Designing a minibinder against archaeal ribosomal protein uL18

The target is large ribosomal subunit protein uL18 from Archaea, possibly a single domain of it.

Target sequence: MARKTPKTVLYRRKREKKTNYKKRLHLLLSTKPRLVVRFSNTRVIGQVVMFAAVGDKVEVGVDSTCLKQHGWNYSFKNFPASYLTGFALGLKAKAKGITEAILDTGFRTPLHKGRVFAFLQGFSDAGVHVPHDKNVLPLAEHVTGGHIVNYAAHLKSDDVLYKKQFSKYIKSTAKPEDIASTFESVKKKLQS

Starting binder sequence: SKEERRKELLEQRRIFIKWFREYLRKNGYGGYSEEDQSLVYLKELFITTEEDIEDEDVEELLQ

In silico complex, binder last:
């Protein structure tokens, strides 16, 4: 029987609820906009929110499905989609006069070099300053999907494995070999 | 079934992770050894669909 043992994420998170009210209070007393990034099962969702007495006000928001109109037919929650959605949000925020924000991670510490920081890089590249340690940012190759292009090239001589590994790409008529060039094309269209 | 799909997704990721670790070694991305040994990070790199694996299943990939 190959049942997983008890969950490895333990006890500390089972402490019912925890409230990080000191961190939350300091964020609410800040007058700077907050960048909020969420990942659902199907997409990336980004918002820039401002403190208000009756609750947070969402000043701008996008989700990664907005990329479809610019020719993005790949995953809406991978590294390139995270960057591009962040870039789109940053452009909208800049157009509304928002020039800086603070990343609001809530109660979770985001994974170093993960998708949250790909999103942050895109948001920052659009012209909205967000304080961060540059060491948290993912490699440019991962942000553009270059690793997927290289994996596709590696599998080129093994058609059976290629079709197995990229079956979802094939079904969506999006070639993994083109993801990095499509990333650049969509990025340019977002700037128009 | 749901369990068959889960095993399929795990196998797809195992094949990618095996290649990706060698690819990083060959191309001089040695910095991944300290910050990037987490399978959660590798899982995030290979998101090719809307489907994801559970955090509990990430530990199975370490086998």

Every verdict on binding here comes from a prediction of the interface, so structures and outcomes alike are computed, not measured.

What happens when the binder's first helix takes F to P at position 20? The variant ranks worse than the starting design, which remains the baseline. F20 rests against target H142, whereas the proline variant cannot be placed reliably. Proline removes the aromatic ring and tends to break helices, and either effect could be responsible.

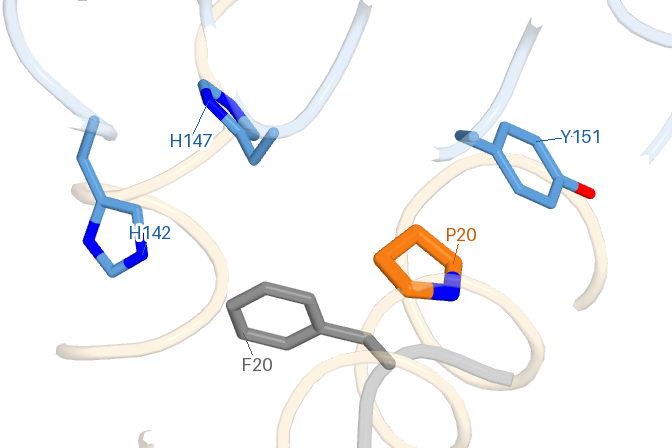
F to P at position 20, overlaid on the earlier pose, with the old side chain gray, the new one orange, and target H142, H147 and Y151 blue. Throughout, dashed lines are the polar contacts of just the one model drawn; the text follows the consensus of the predictions, so the two can differ.

How does the binder fare with D to E at position 36, E to L at 44, F to A at 46 and E to R at 50? It ranks far lower, and its placement is uncertain. In the baseline's second helix, E44 forms a salt bridge with target R115 and F46 lies against target Y151. In the loops, D36 touches target K113 and the E50 backbone hydrogen-bonds to target K77. Losing the acid at 44 or the ring at 46 is a plausible cost, but no substitution is isolated.

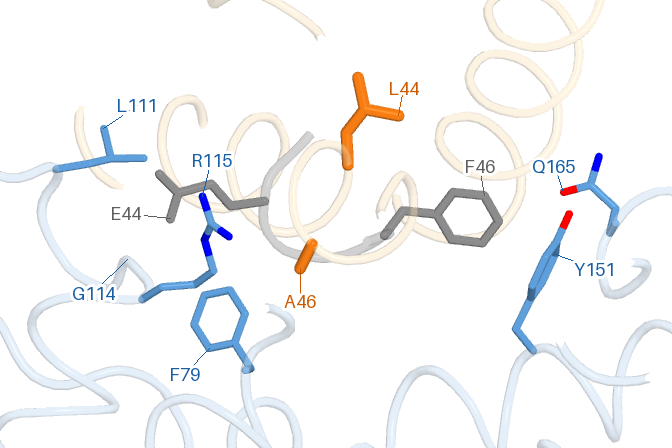
E to L at position 44 and F to A at 46, overlaid on the earlier pose near target F79, R115 and Y151.

Does E to I at position 59, in the third helix, matter? It is predicted to be neutral, and the baseline stays. Neither side chain makes lasting contact with the target, which probably explains the indifference.

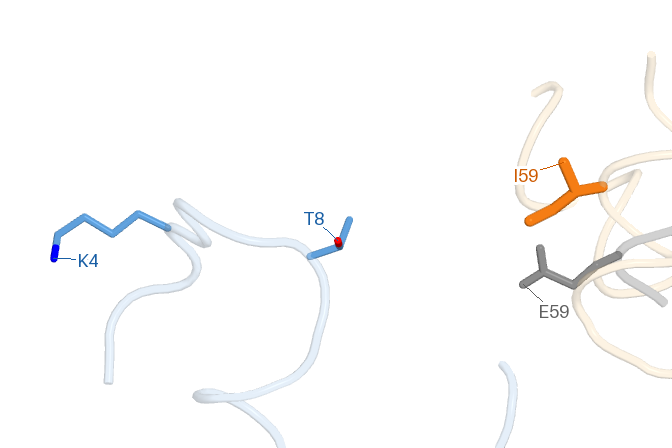
E to I at position 59, with target K4 and T8.

What about G to Y at position 28, in the loop after the first helix? This ranks better and becomes the baseline. The glycine has no regular partner, while the tyrosine lies against target L139 and hydrogen-bonds to target E141, a pairing suited to a ring bearing a hydroxyl. Binder Y29 gives up those same contacts, however. The gain may therefore lie in better geometry, or in new packing elsewhere: binder F16 reaches target H147, and binder F46 reaches target I148 and F166.

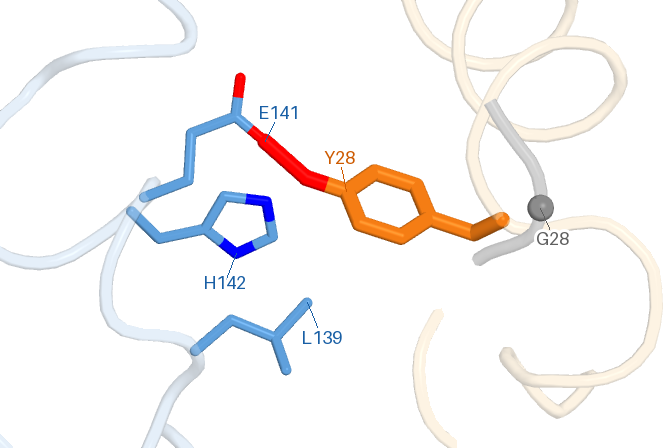
G to Y at position 28, with target L139, E141 and H142.

What follows from combining I to L at position 15, D to S at 36, L to Y at 45 and T to Y at 49? The set is computed to be unfavorable. Binder Y45 adds a hydrogen bond to target H142, and binder Y49 spreads across target Y74, S75, K168 and Y169. But the binder shifts, its L15 lacks the isoleucine's contact with target Q165, and other first-helix contacts disappear. The larger rings may be accommodated at that helix's expense.

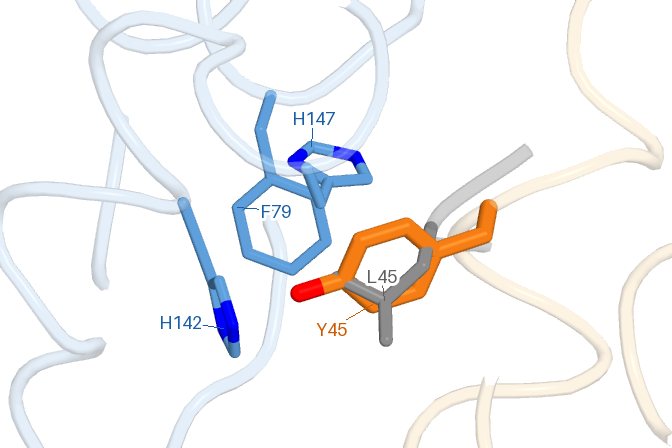
L to Y at position 45, with target F79, H142 and H147.

How does F to R at position 20 compare with the baseline? It ranks far worse. The ring against target H142 gives way to a flexible, charged chain, and no dependable arrangement emerges. In this design, arginine apparently cannot replace that packing.

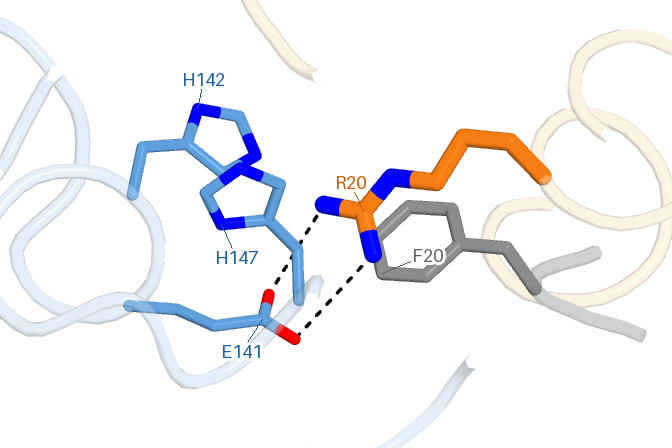
F to R at position 20, with target E141, H142 and H147.

What does E to F at position 44 do? It is predicted to be strongly deleterious. Phenylalanine still touches target F79, but loses the glutamate's salt bridge to target R115 and its hydrogen bond to that residue's backbone. As the earlier trial containing leucine here also suggests, this site seems to need polar partnering that a hydrophobic group cannot supply.

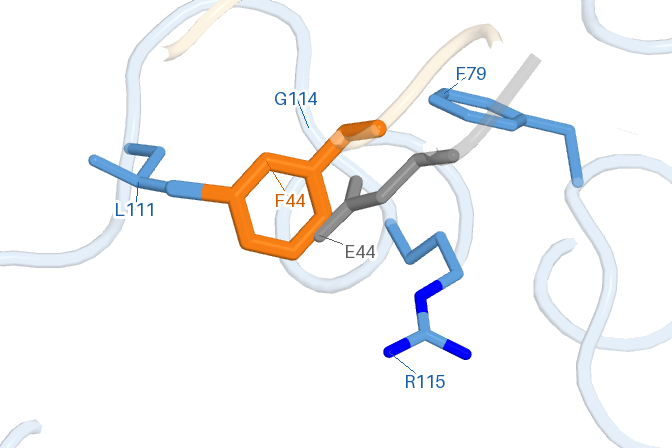
E to F at position 44, with target F79, L111 and R115.

Where does D to Y at position 36 place the design? It ranks lower. The aspartate only grazes target H112 and K113, while the tyrosine settles against target K113, L139 and H142. Meanwhile binder I15, F16 and F46 lose contact with target Q165, H147 and I148 respectively, which may outweigh the local gain.

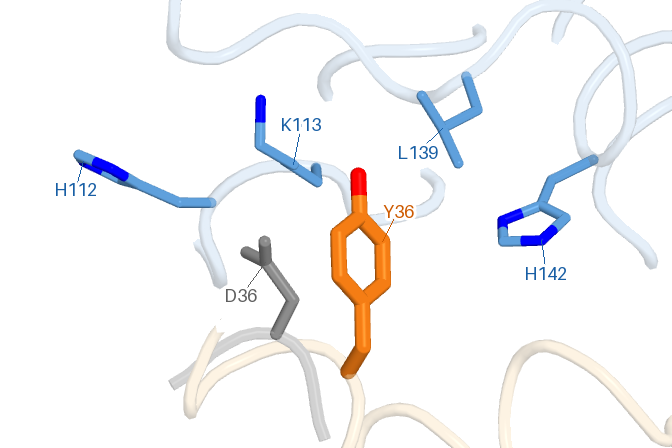
D to Y at position 36, with target K113, L139 and H142.

What if the second helix takes V to L at position 40, F to Y at 46, T to M at 48 and T to Q at 49? The result ranks worse. Binder M48 takes over target I148, Y151 and F166, previously covered by binder F46, while Y46 and Q49 hydrogen-bond to target Q165. Binder L40 only brushes target L111, which the valine contacts more fully. Hydrophobic packing seems mostly to be redistributed, and the first helix loses contacts with target Q165.

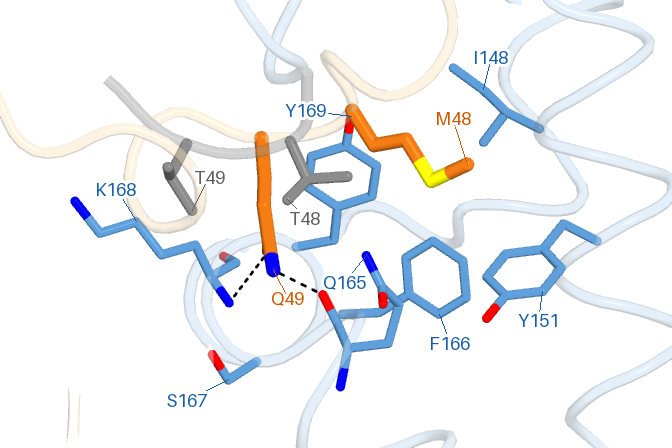
T to M at position 48 and T to Q at 49, with target I148, Y151, Q165, F166 and Y169.

What is the effect of Q to K at position 12, in the first helix? It is computed to be unfavorable. Lysine stays against target Q165, but trades the glutamine's hydrogen bond to that residue's backbone for one to target S167. Packing lost elsewhere, including binder Y32 against target L139, may contribute.

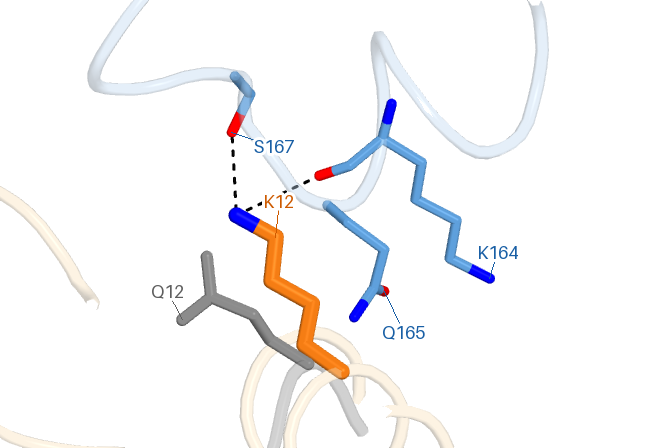
Q to K at position 12, with target K164, Q165 and S167.

And I to S at position 47, in the second helix? The design ranks far lower and has no trustworthy placement. I47 nestles against target K77, N78 and R115. Lysine and arginine have long hydrocarbon stems, and a small polar serine probably cannot cover them as isoleucine does.

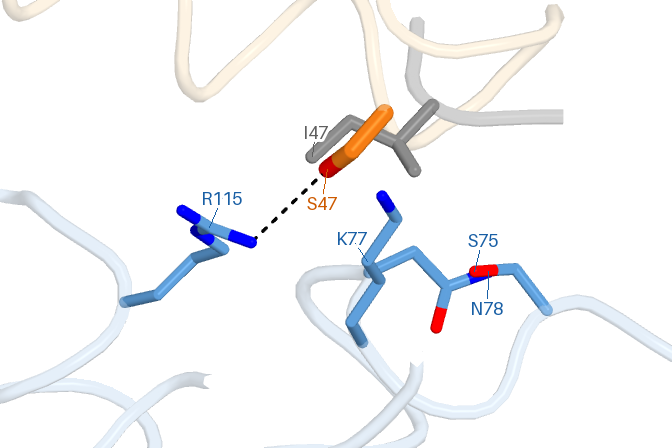
I to S at position 47, overlaid on the earlier pose near target K77, N78 and R115.

What comes of joining F to R at position 20, D to Y at 36, T to A at 49 and E to M at 50? Together they rank higher, and all four join Y28 in the baseline. The binder shifts, leaving R20, Y36 and M50 without stable partners and A49 just brushing target H147 and I148. The old residues' contacts, including those with target H142, K168 and K77, are gone. Instead, binder W19 meets target H147 and hydrogen-bonds to target N150, and binder Y23 hydrogen-bonds to target H142.

The substituted residues' own contacts do not explain the gain. Since R20 and Y36 each rank lower alone, their effect appears to depend on the accompanying substitutions and the altered pose.

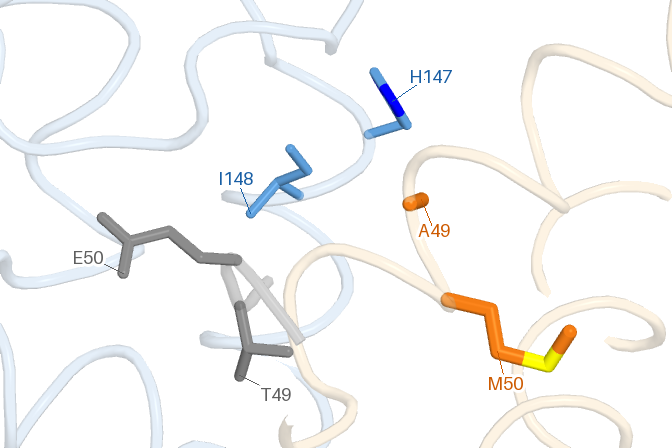
E to M at position 50 and T to A at 49, with the old binder overlaid on the new pose near target H147 and I148.

How does this baseline respond to E to M at position 51, in the loop after the second helix? The substitution is predicted to be strongly deleterious. E51 forms a salt bridge with target K77 and a backbone hydrogen bond to target K168, while the variant cannot be positioned with confidence. The acid may help anchor this loop to a lysine-rich surface.

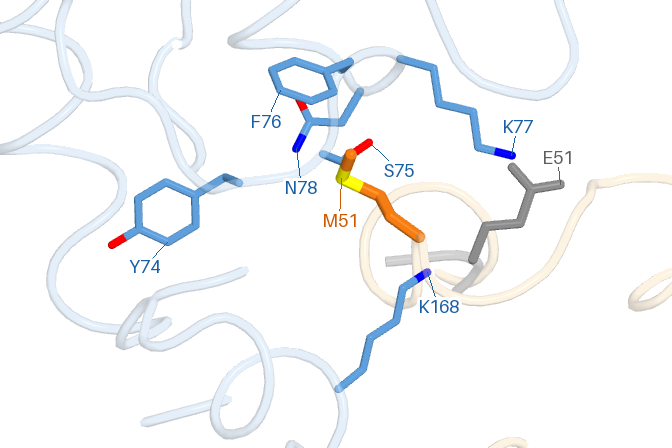
E to M at position 51, overlaid on the earlier pose near target S75, K77 and K168.

What does T to D at position 48 bring? It ranks far worse. Threonine sits against target R115, whereas aspartate, rather than pairing with that arginine, touches target N78 and I148 and hydrogen-bonds to target H147. The binder moves, and its Q12 and I15 lose contacts with target Q165. A charge may be hard to accommodate in this partly hydrophobic spot.

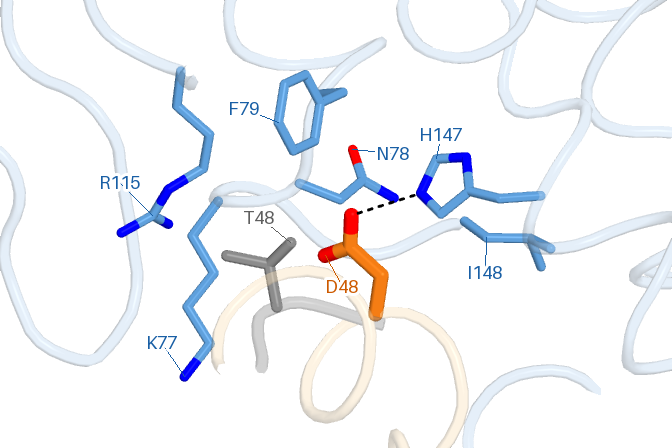
T to D at position 48, with target N78, R115, H147 and I148.

How do F to Y at position 16, Y to T at 41, D to N at 52 and I to T at 53 fare together? They rank lower. The pose changes, though binder Y16 keeps the contact with target Y151. Binder T41 loses target H112 and K113, N52 leaves target S75, N78 and Y169 for Q165, and T53 gives up the isoleucine's packing against target F166 and Y169. The smaller side chains at 41 and 53 are reasonable suspects, but this trial cannot separate the causes.

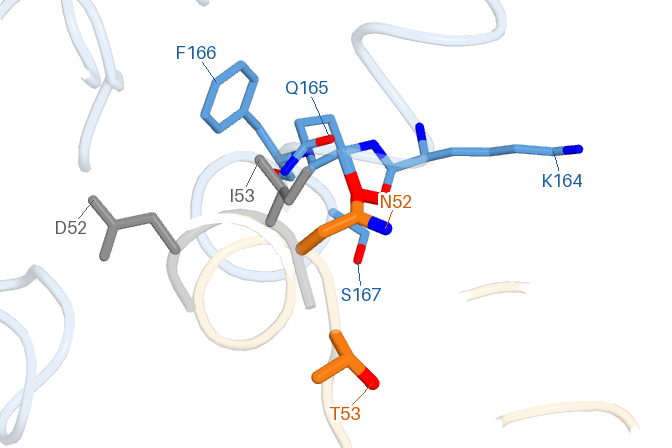
D to N at position 52 and I to T at 53, with the old binder overlaid on the new pose near target Q165, F166 and S167.

What does Q to K at position 12 do on the present baseline? Here it is predicted to be beneficial, and it is carried forward. Lysine again gives up the hydrogen bond to the backbone of target Q165, but now lies along target K164 and bonds to its backbone. As the binder repositions, its R20 gains a salt bridge with target E141 and a hydrogen bond to target H142. The earlier baseline's F20 could make neither, which may explain the opposite outcomes.

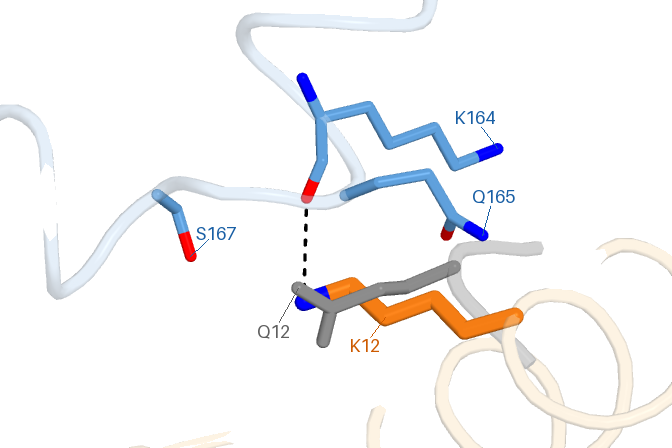
Q to K at position 12, with target K164, Q165 and S167.

What happens with Y to F at position 41, in the second helix? It ranks far lower, with no reliable placement, so the tyrosine stays. Y41 lies against target L111, K113 and H142, and hydrogen-bonds to both H142 and the K113 backbone. Phenylalanine lacks only the hydroxyl, which points to those bonds as important in holding this pose.

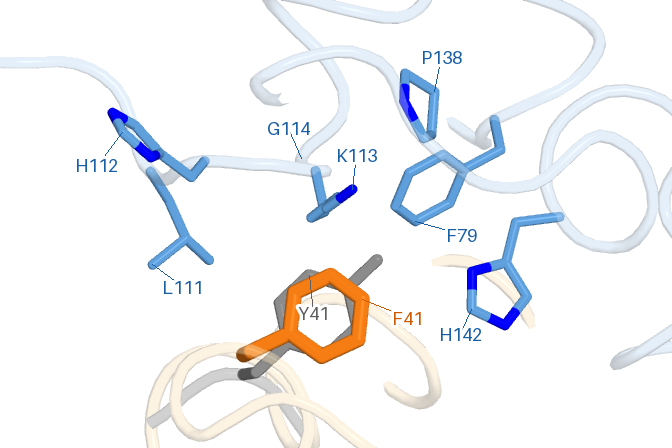
Y to F at position 41, overlaid on the earlier pose near target L111, K113 and H142.

The best design carries Q to K at position 12, F to R at 20, G to Y at 28, D to Y at 36, T to A at 49 and E to M at 50. It ranks far better than the start, and its interface is predicted with confidence.

Final binder sequence: SKEERRKELLEKRRIFIKWRREYLRKNYYGGYSEEYQSLVYLKELFITAMEDIEDEDVEELLQ

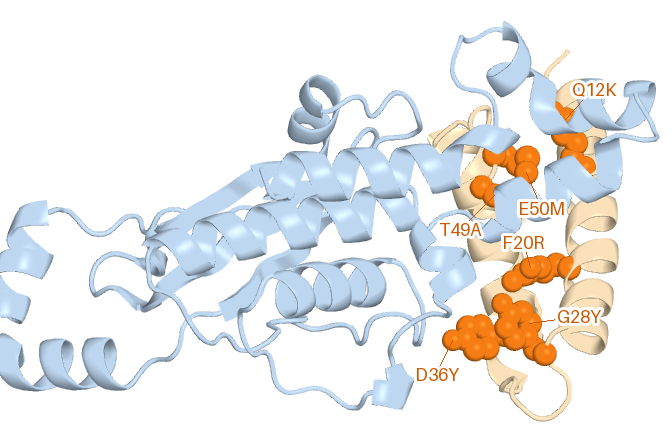
The final complex, with the target pale blue, the binder pale orange and the side chains that differ from the start as orange spheres.

What, then, does this target want from a binder? In the second helix, the predictions favor tyrosine at 41 to bridge target K113 and H142, glutamate at 44 facing target R115, and a compact, uncharged residue at 48. Hydrophobic bulk at 47 matters at least in the earlier pose. In the loops, they favor tyrosine at 28 beside target L139 and E141, and an acid at 51 near target K77 and K168. The first helix keeps aromatic F16 and W19 against target Y151, though neither is tested alone.

Lysine at 12, arginine at 20 and tyrosine at 36 all contact the target in the final model, but are favored only in designs that also carry A49 and M50. The predictions argue against proline at 20, a hydrophobic residue at 44 or 51, serine at 47, aspartate at 48 and removing the hydroxyl at 41. They also caution against added bulk that wins local contacts while the first helix loses its own.